# Mutating a nanobody against a ComFB family protein

The target is a late competence development protein of the ComFB family from a Bacillota bacterium, and the sequence used may be a single domain of it.

Target sequence: MDLTLLKVENRWQKLVEDVVERFLAEGSFSCSCSKCRTDVAAIALNSLPPDYVPVEYAGELAASGEDLLGRLIQAEDAALKALELVNKAPHHSGASQNALINSNEELVRTVLAEVLEHNQEQTWTKPQLSWALAYSLRELAPKYTTTPKGDAYARVEEIHPSSMAAIYVAVHKALKRVQAEFSTR

Starting nanobody (VHH): DVQLVESGGGLVQAGGSLGLSCAASGTIDNVILVGWYRQAPGKQREMVATSNQDGTASYADSAKGRFTISRDNAKNTVYLQMNSLKPEDTAVYYCNYAAIDDDAELEEYWGQGTQVTVSS

Predicted structure:
Amino acid sequence: MDLTLLKVENRWQKLVEDVVERFLAEGSFSCSCSKCRTDVAAIALNSLPPDYVPVEYAGELAASGEDLLGRLIQAEDAALKALELVNKAPHHSGASQNALINSNEELVRTVLAEVLEHNQEQTWTKPQLSWALAYSLRELAPKYTTTPKGDAYARVEEIHPSSMAAIYVAVHKALKRVQAEFSTR
Amino acid sequence: DVQLVESGGGLVQAGGSLGLSCAASGTIDNVILVGWYRQAPGKQREMVATSNQDGTASYADSAKGRFTISRDNAKNTVYLQMNSLKPEDTAVYYCNYAAIDDDAELEEYWGQGTQVTVSS
């Protein structure tokens, strides 16, 4: 199965990006360059508990409505704290990247593929695997970066055995959760 | 309880080679990673090499091209071949098995460590 076709999103990302655009329009940035804007978004996203969902289900979950004001307040608080940090000590030098990417996403896809190859007794549907991917990413501290090689604010950390073990644990917990949730339906 | 016993450490001159082994006293179910770690005096324990369920190896930058992890599942043993040794490789080397239990919780097994000393 090609796991690259599974699409998930962190529901914080759009909210944080909207807040950053608002800060830009208000003139709140000391420097409004692409790197400074991306640094603020990455720092803010790294401070929020990741809230991944499969893309095809994002509309249904967002329509719940009850949490929208509270979530906007959390995103604003995270982005404001990030803005204060970046304004105080901008990191303009270095290459920037055009997209915010949580480096855990590729690692989780790789480990999920490995785990599925070693447990082919179980069959999985595409919705089950999309949720397994989303749940795995919720279990891990997010690692959004602002350059291909990392910057002081949002560096991609070197992969460590304990870091890889956490990825495996997150994937196994997610698969167990998905099995339980789909078996009762 | 399964125990891990490292062996093969010792004193070696810079540029030399050393083979470490780590024998498990029994079978550990659902092992996801096996690996070698080291701790030099005054430093934190660091990963040296790991091998996943597929046998794919990962190495720290300091070990790439010089060290090779391998395993013999029939003997419940993992190996670390260390070539072109440098004084900065001096450390206590530990083997580690990471396994997942039925509740998807991590179970780690560590050996007692074996000293590797590289003289200049």
């Amino acid at each position: 199965m090609d796991l690259t076709l599974l699409k998930v999103e962190n529901r914080w990302q759009k909210l944080v990006e909207d807040v950053v655009e608002r800060f830009l329009a208000e003139g709140s940035f000391s420097c409004s360059c692409s790197k400074c804007r991306t640094d603020v978004a990455a720092i803010a996203l790294n401070s929020l508990p990741p809230d991944y969902v499969p893309v095809e289900y994002a509309g249904e979950l967002a329509a719940s409505g009850e949490d929208l004001l509270g979530r906007l307040i959390q995103a604003e608080d995270a982005a404001l704290k990030a803005l204060e940090l970046v304004n105080k000590a901008p990191h303009h030098s270095g290459a920037s990247q055009n997209a915010l990417i949580n480096s855990n996403e590729e690692l989780v896809r790789t480990v999920l593929a490995e785990v599925l190859e070693h447990n082919q007794e179980q069959t999985w549907t595409k919705p089950q695997l999309s949720w397994a991917l989303a749940y795995s990413l919720r279990e891990l501290a997010p690692k959004y970066t602002t350059t291909p090689k990392g910057d002081a604010y949002a560096r991609v950390e070197e992969i460590h055995p304990s870091s890889m073990a956490a990825i495996y644990v997150a994937v196994h917990k997610a698969l167990k959760r998905v099995q339980a949730e789909f078996s009762t339906r | 309880d399964v125990q891990l016993v490292e062996s093969g450490g010792g004193l070696v001159q810079a540029g030399g080679s050393l083979g470490l082994s780590c024998a498990a006293s029994g079978t550990i179910d659902n092992v996801i990673l096996v690996g070698w770690y080291r701790q030099a005096p005054g430093k934190q324990r660091e990963m040296v090499a790991t091998s996943n369920q597929d046998g794919t190896a990962s190495y720290a930058d300091s070990a790439k091209g010089r060290f090779t992890i391998s395993r013999d599942n029939a003997k419940n043993t993992v190996y670390l071949q260390m070539n072109s040794l440098k004084p900065e490789d001096t450390a206590v080397y530990y083997c580690n098995y990471a396994a997942i239990d039925d509740d998807a919780e991590l179970e780690e097994y560590w050996g007692q460590g074996t000293q590797v000393t590289v003289s200049s």

The site is mostly helical. One stretch of the target supplies E114, V115, E117 and H118. Another, following the loop residues I159 and H160, supplies P161, M164, A165, Y168, V169, H172, K173 and K176. Numbering is sequential along each chain and follows no antibody scheme.

All structures and binding effects here are computed predictions, not laboratory measurements. Each trial mutates the working design, meaning the best binder so far, and is compared with it.

## Trial 1: A98Y

The binder's A98, in CDR3, has no consistent contact with the target. The A98Y variant looks like a worse binder than the working design in the predictions. The tyrosine reaches the target's A165, and the binder's Q53 and I100 gain packing against E114 and Y168, respectively. However, Q53 and D54 lose their contacts with the target's H118, which suggests that fitting in the ring shifts the binder at a net cost.

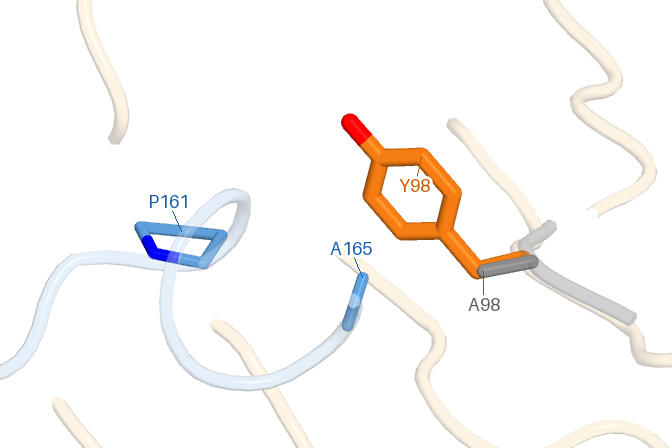
A98Y near the target's P161 and A165, with the old side chain in gray, the new one in orange and target residues in blue. Throughout, dashed lines are the polar contacts of just the one model drawn; only those that persist from model to model count as bonds in the text.

## Trial 2: L33Q

The binder's L33, in CDR1, rests against the target's M164, A165 and Y168. For L33Q, the computed call on binding is strongly unfavorable. No reliable bound pose emerges. A polar amide is probably a poor substitute for leucine on this largely nonpolar patch.

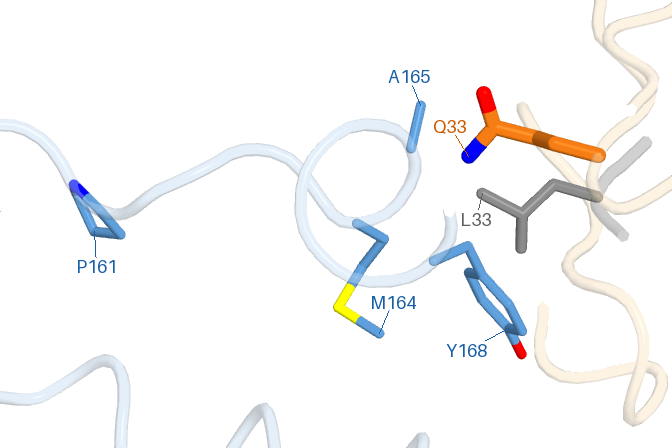
L33Q with the target's P161, M164, A165 and Y168.

## Trial 3: L106N

In CDR3, the binder's L106 covers the target's A165 and V169. As a result of L106N, predicted affinity falls sharply. The variant cannot be placed on the target with confidence. Asparagine is shorter and polar, and those target side chains offer it no hydrogen-bond partner, which may explain the loss.

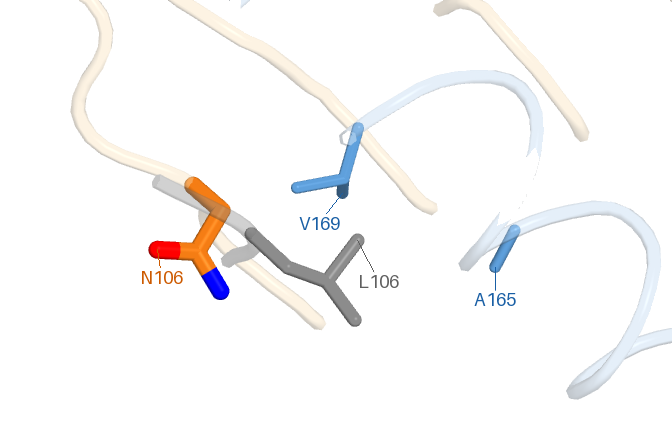
L106N, laid onto the earlier design's pose, beside the target's A165 and V169.

## Trial 4: I100T

The binder's I100, also in CDR3, lies against the target's V169 and H172. Introduced into the working design, I100T produces a large loss in modelled binding, and the pose becomes uncertain. Threonine keeps isoleucine's branching at the beta carbon but is smaller and carries a hydroxyl, so the missing nonpolar bulk is a likely cause.

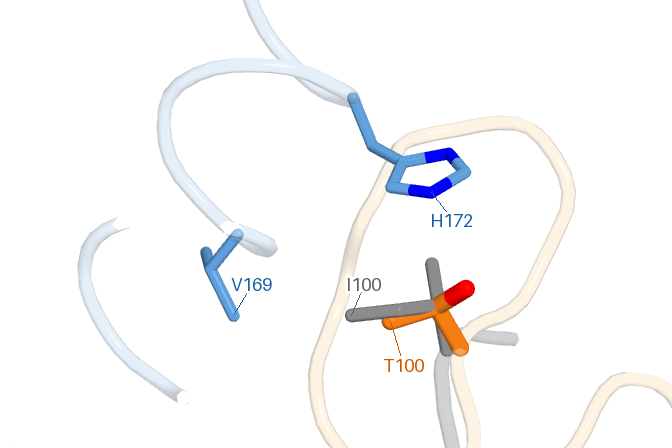
I100T, laid onto the earlier design's pose, beside the target's V169 and H172.

## Trial 5: I32L

The binder's I32, in CDR1, touches the target's Y168. The prediction classes I32L as strongly affinity-reducing, with no dependable pose. Leucine matches isoleucine in size and is similarly hydrophobic, so shape is the probable issue. Moving the branch one carbon outward may crowd the contact or alter the loop.

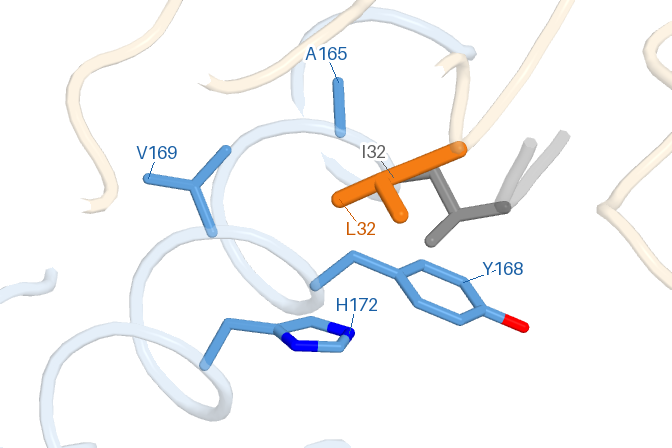
I32L with the target's A165, Y168, V169 and H172.

## Trial 6: I32Y

I32Y puts an aromatic ring where the binder's isoleucine meets the target's Y168. Given this mutation, the binder is expected to bind far worse. Again the modelling settles on no clear complex. Tyrosines can stack together, but this result and I32L suggest that there is little room for bulk away from the backbone.

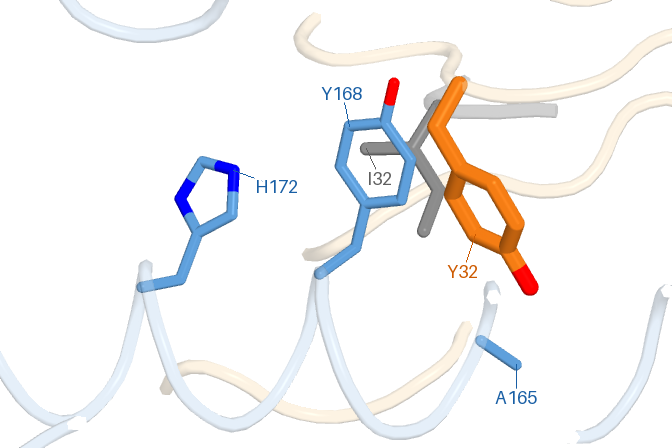
I32Y with the target's A165, Y168 and H172.

## Trial 7: Q53Y

The binder's Q53, in CDR2, makes a backbone hydrogen bond to the target's E114 and leans on H118. In the modelling, the Q53Y variant looks like a much worse binder than the working design. Without a trustworthy pose, the cause is uncertain. Tyrosine could in principle keep the backbone bond, but its rigid ring may not fit where flexible glutamine does.

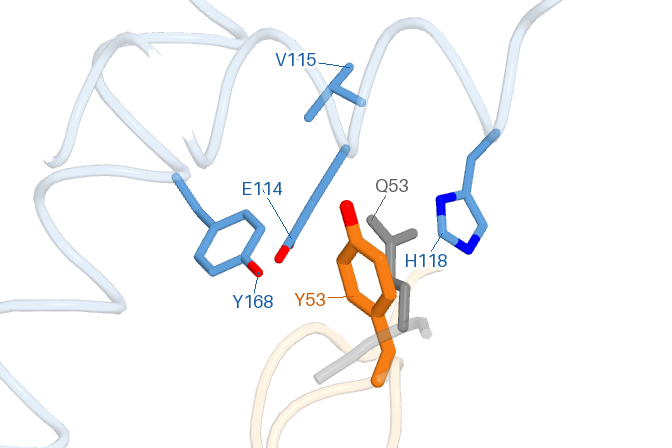
Q53Y with the target's E114, V115, H118 and Y168.

## Trial 8: L33V

L33V shortens the binder's leucine that contacts the target's M164, A165 and Y168. The predicted effect on binding is unfavorable. Valine still touches the same residues, while the binder's I32 gains A165, and N52 and Q53 gain Y168. Meanwhile, N52 loses its hydrogen bond and packing with the target's E114, and Q53 leaves H118. The shorter side chain may let the binder settle toward Y168 at the expense of its CDR2 contacts.

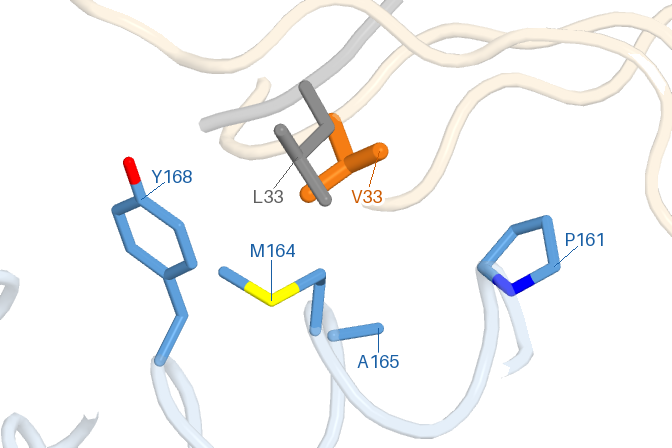
L33V with the target's P161, M164, A165 and Y168.

## Trial 9: L106M

L106M replaces the binder's branched leucine over the target's A165 and V169 with an unbranched side chain. As a result, computed affinity decreases steeply, and no convincing pose is found. Methionine is nonpolar, so this result, taken with L106N, suggests that the position needs leucine's shape as well as its hydrophobicity.

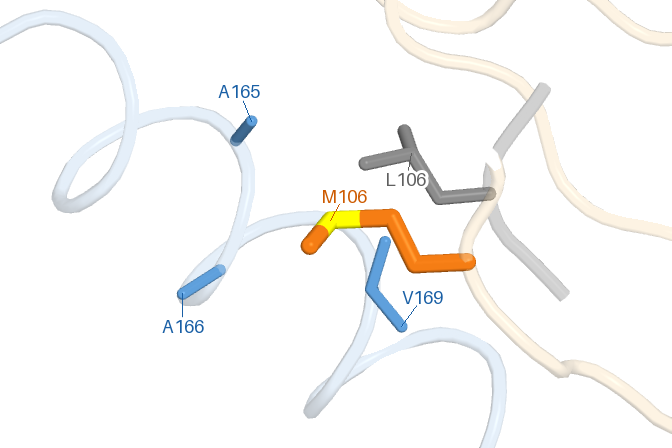
L106M with the target's A165, A166 and V169.

## Trial 10: D54L

The binder's D54, in CDR2, hydrogen-bonds to the target's H118 and presses against E114, bringing like charges close together. Introduced into the working design, D54L produces a predicted gain in binding. Leucine lies against E114, E117 and H118, though the binder's L33 loses contact with A165. Relieving the repulsion and covering the glutamates' nonpolar stems probably outweighs the lost hydrogen bond. D54L is carried forward.

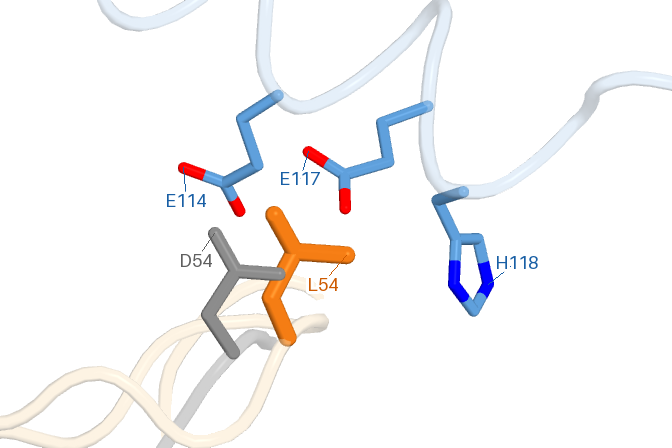
D54L with the target's E114, E117 and H118.

## Trial 11: L54V

The binder's new L54 spans the target's E114, E117 and H118. L54V is classed as affinity-reducing in the prediction. Valine keeps the glutamate contacts but no longer reaches H118. Both side chains are uncharged, so leucine's advantage here appears to be its length, and L54 stays.

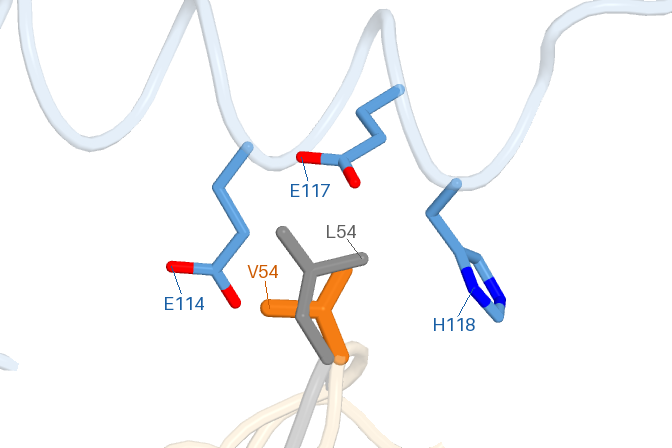
L54V with the target's E114, E117 and H118.

## Trial 12: D102S

In CDR3, the binder's D102 forms a backbone hydrogen bond with the target's K176. Given D102S, the binder is expected to bind about as well as before. Serine keeps the same bond, which suggests that the acidic side chain contributes little despite the nearby lysine. The working design keeps D102.

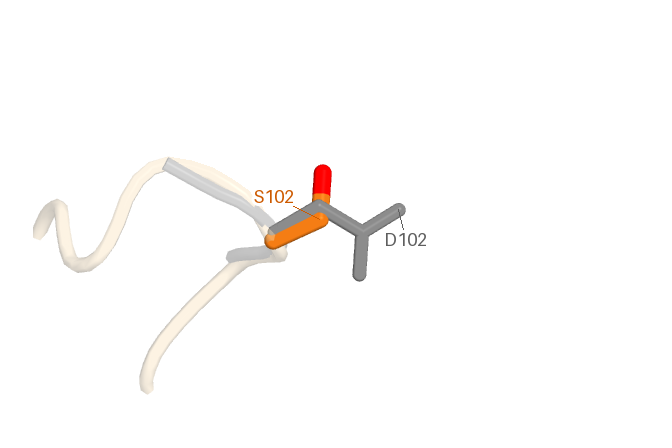
D102S, with no target residue close enough to be drawn.

## Trial 13: I32V

I32V trims a methyl group from the binder's isoleucine that touches the target's Y168. The variant looks like a better binder than the working design in the predictions. Valine holds the Y168 contact, and the binder's Q53 gains a further hydrogen bond to the target's E114. Alongside the leucine and tyrosine results, this points to a tight space that suits a compact, beta-branched residue. I32V joins D54L in the working design.

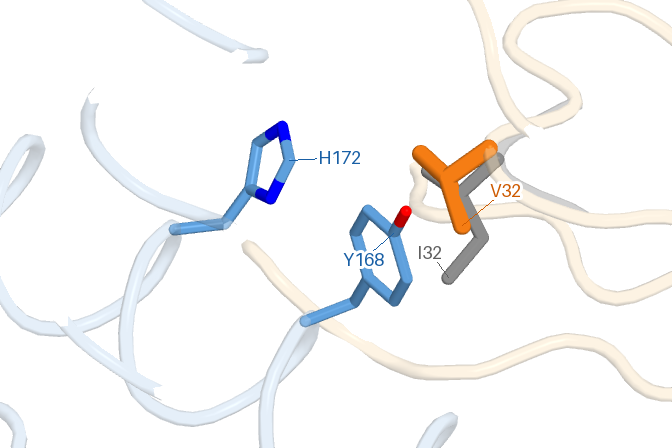
I32V with the target's Y168 and H172.

## Trial 14: L54F

L54F enlarges the binder's leucine that sits against the target's E114, E117 and H118. The computed call on binding is unfavorable. The ring contacts E114, V115 and H118 but leaves E117. The binder's L33 gains packing with M164 and A165, and N52 gains a hydrogen bond to Y168. However, N52 no longer packs against E114, and Q53 loses its hydrogen bonds to that glutamate. The ring seems to displace CDR2 from E114, and L54 is retained.

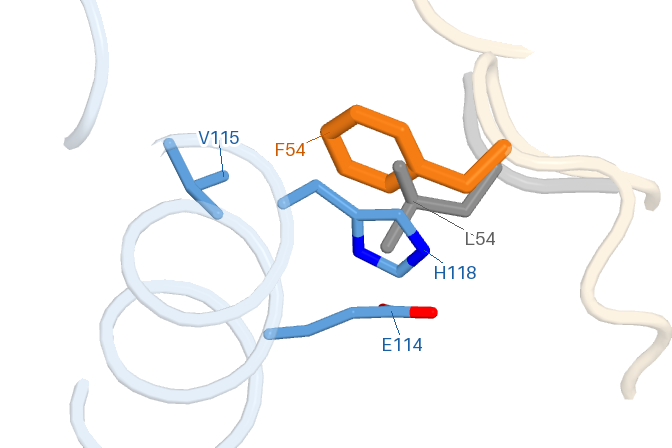
L54F, with the old binder laid onto the new pose, beside the target's E114, V115 and H118.

## Trial 15: A104V

The binder's A104, in CDR3, nestles against the target's H172 and K173. With A104V, predicted affinity holds about steady. Valine touches the same residues, so the extra methyl groups seem to be accommodated without adding anything useful. A104 stays.

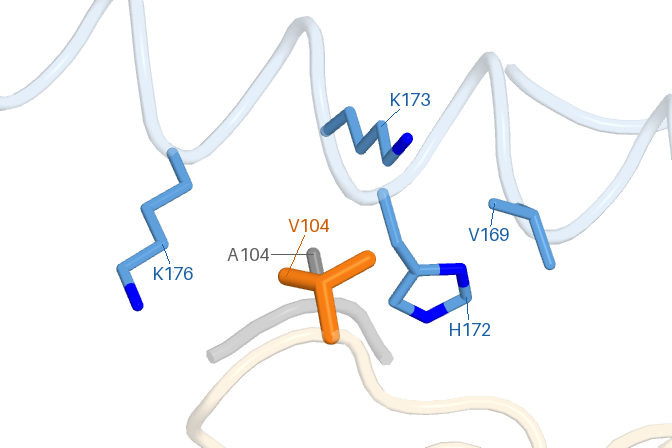
A104V with the target's V169, H172, K173 and K176.

## Trial 16: A104F

A104F places a much larger side chain where the binder's alanine meets the target's H172 and K173. Introduced into the working design, it produces a large loss in predicted binding. Phenylalanine contacts H172 and K176 but not K173, which instead forms a salt bridge with the binder's E105. In CDR2, Q53 loses a hydrogen bond to the target's E114. The ring may be too bulky to seat without shifting the binder, although these contact changes do not fully explain so large a drop.

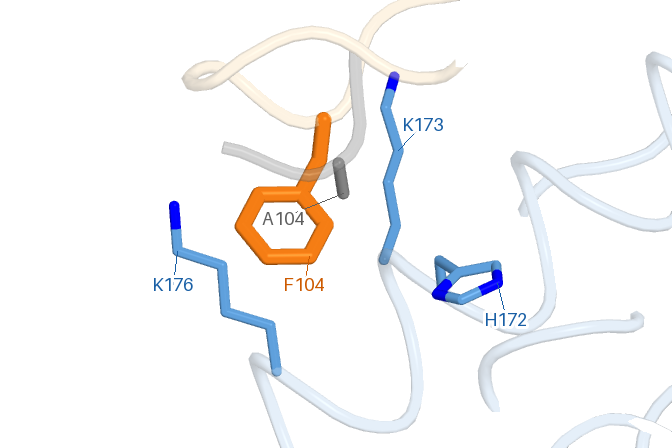
A104F with the target's H172, K173 and K176.

## The resulting design

The best design overall carries I32V/D54L. It is predicted to bind better than the starting nanobody, and its modelled interface is moderately confident.

Final sequence: DVQLVESGGGLVQAGGSLGLSCAASGTIDNVVLVGWYRQAPGKQREMVATSNQLGTASYADSAKGRFTISRDNAKNTVYLQMNSLKPEDTAVYYCNYAAIDDDAELEEYWGQGTQVTVSS

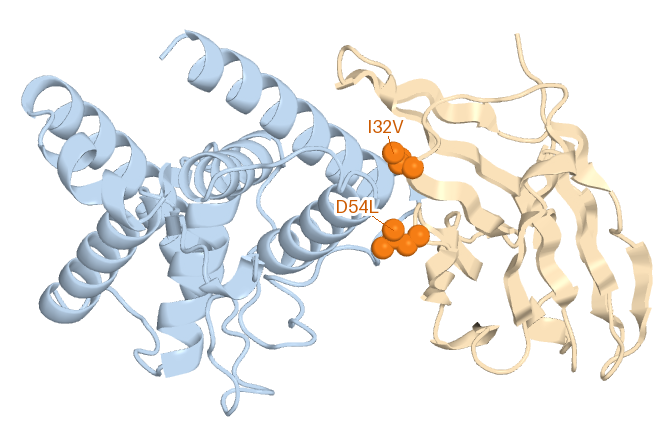
The whole final complex, with the target in pale blue, the binder in pale orange and the side chains that differ from the start as orange spheres.

## What this target wants from a binder

The predictions favor closely fitted aliphatic side chains along the target's helical face from A165 to H172. In the final model, the binder's V32 and L33 meet Y168, I100 covers Y168, V169 and H172, and L106 covers A165 and V169. The framework residue Y37 also touches the target's P161, but its role is untested. Position 32 does best with a small, beta-branched residue, while 33 and 106 favor leucine and 100 favors isoleucine over threonine.

Around the target's E114, E117 and H118, the predictions favor keeping the hydrogen bonds from the binder's N52 and Q53 to E114, with an uncharged, medium-sized side chain at 54. Leucine does better there than aspartate, valine or phenylalanine. Near the target's K173 and K176 there is more freedom: binder position 102 accepts aspartate or serine, and 104 accepts alanine or valine.

The predictions argue against an acid beside the target's E114, polar residues at binder positions 33, 100 and 106, and aromatic rings at 32, 53, 54, 98 and 104. Even conservative swaps can be costly, and new contacts appear to be a poor trade when they loosen CDR2's hold on E114 or H118.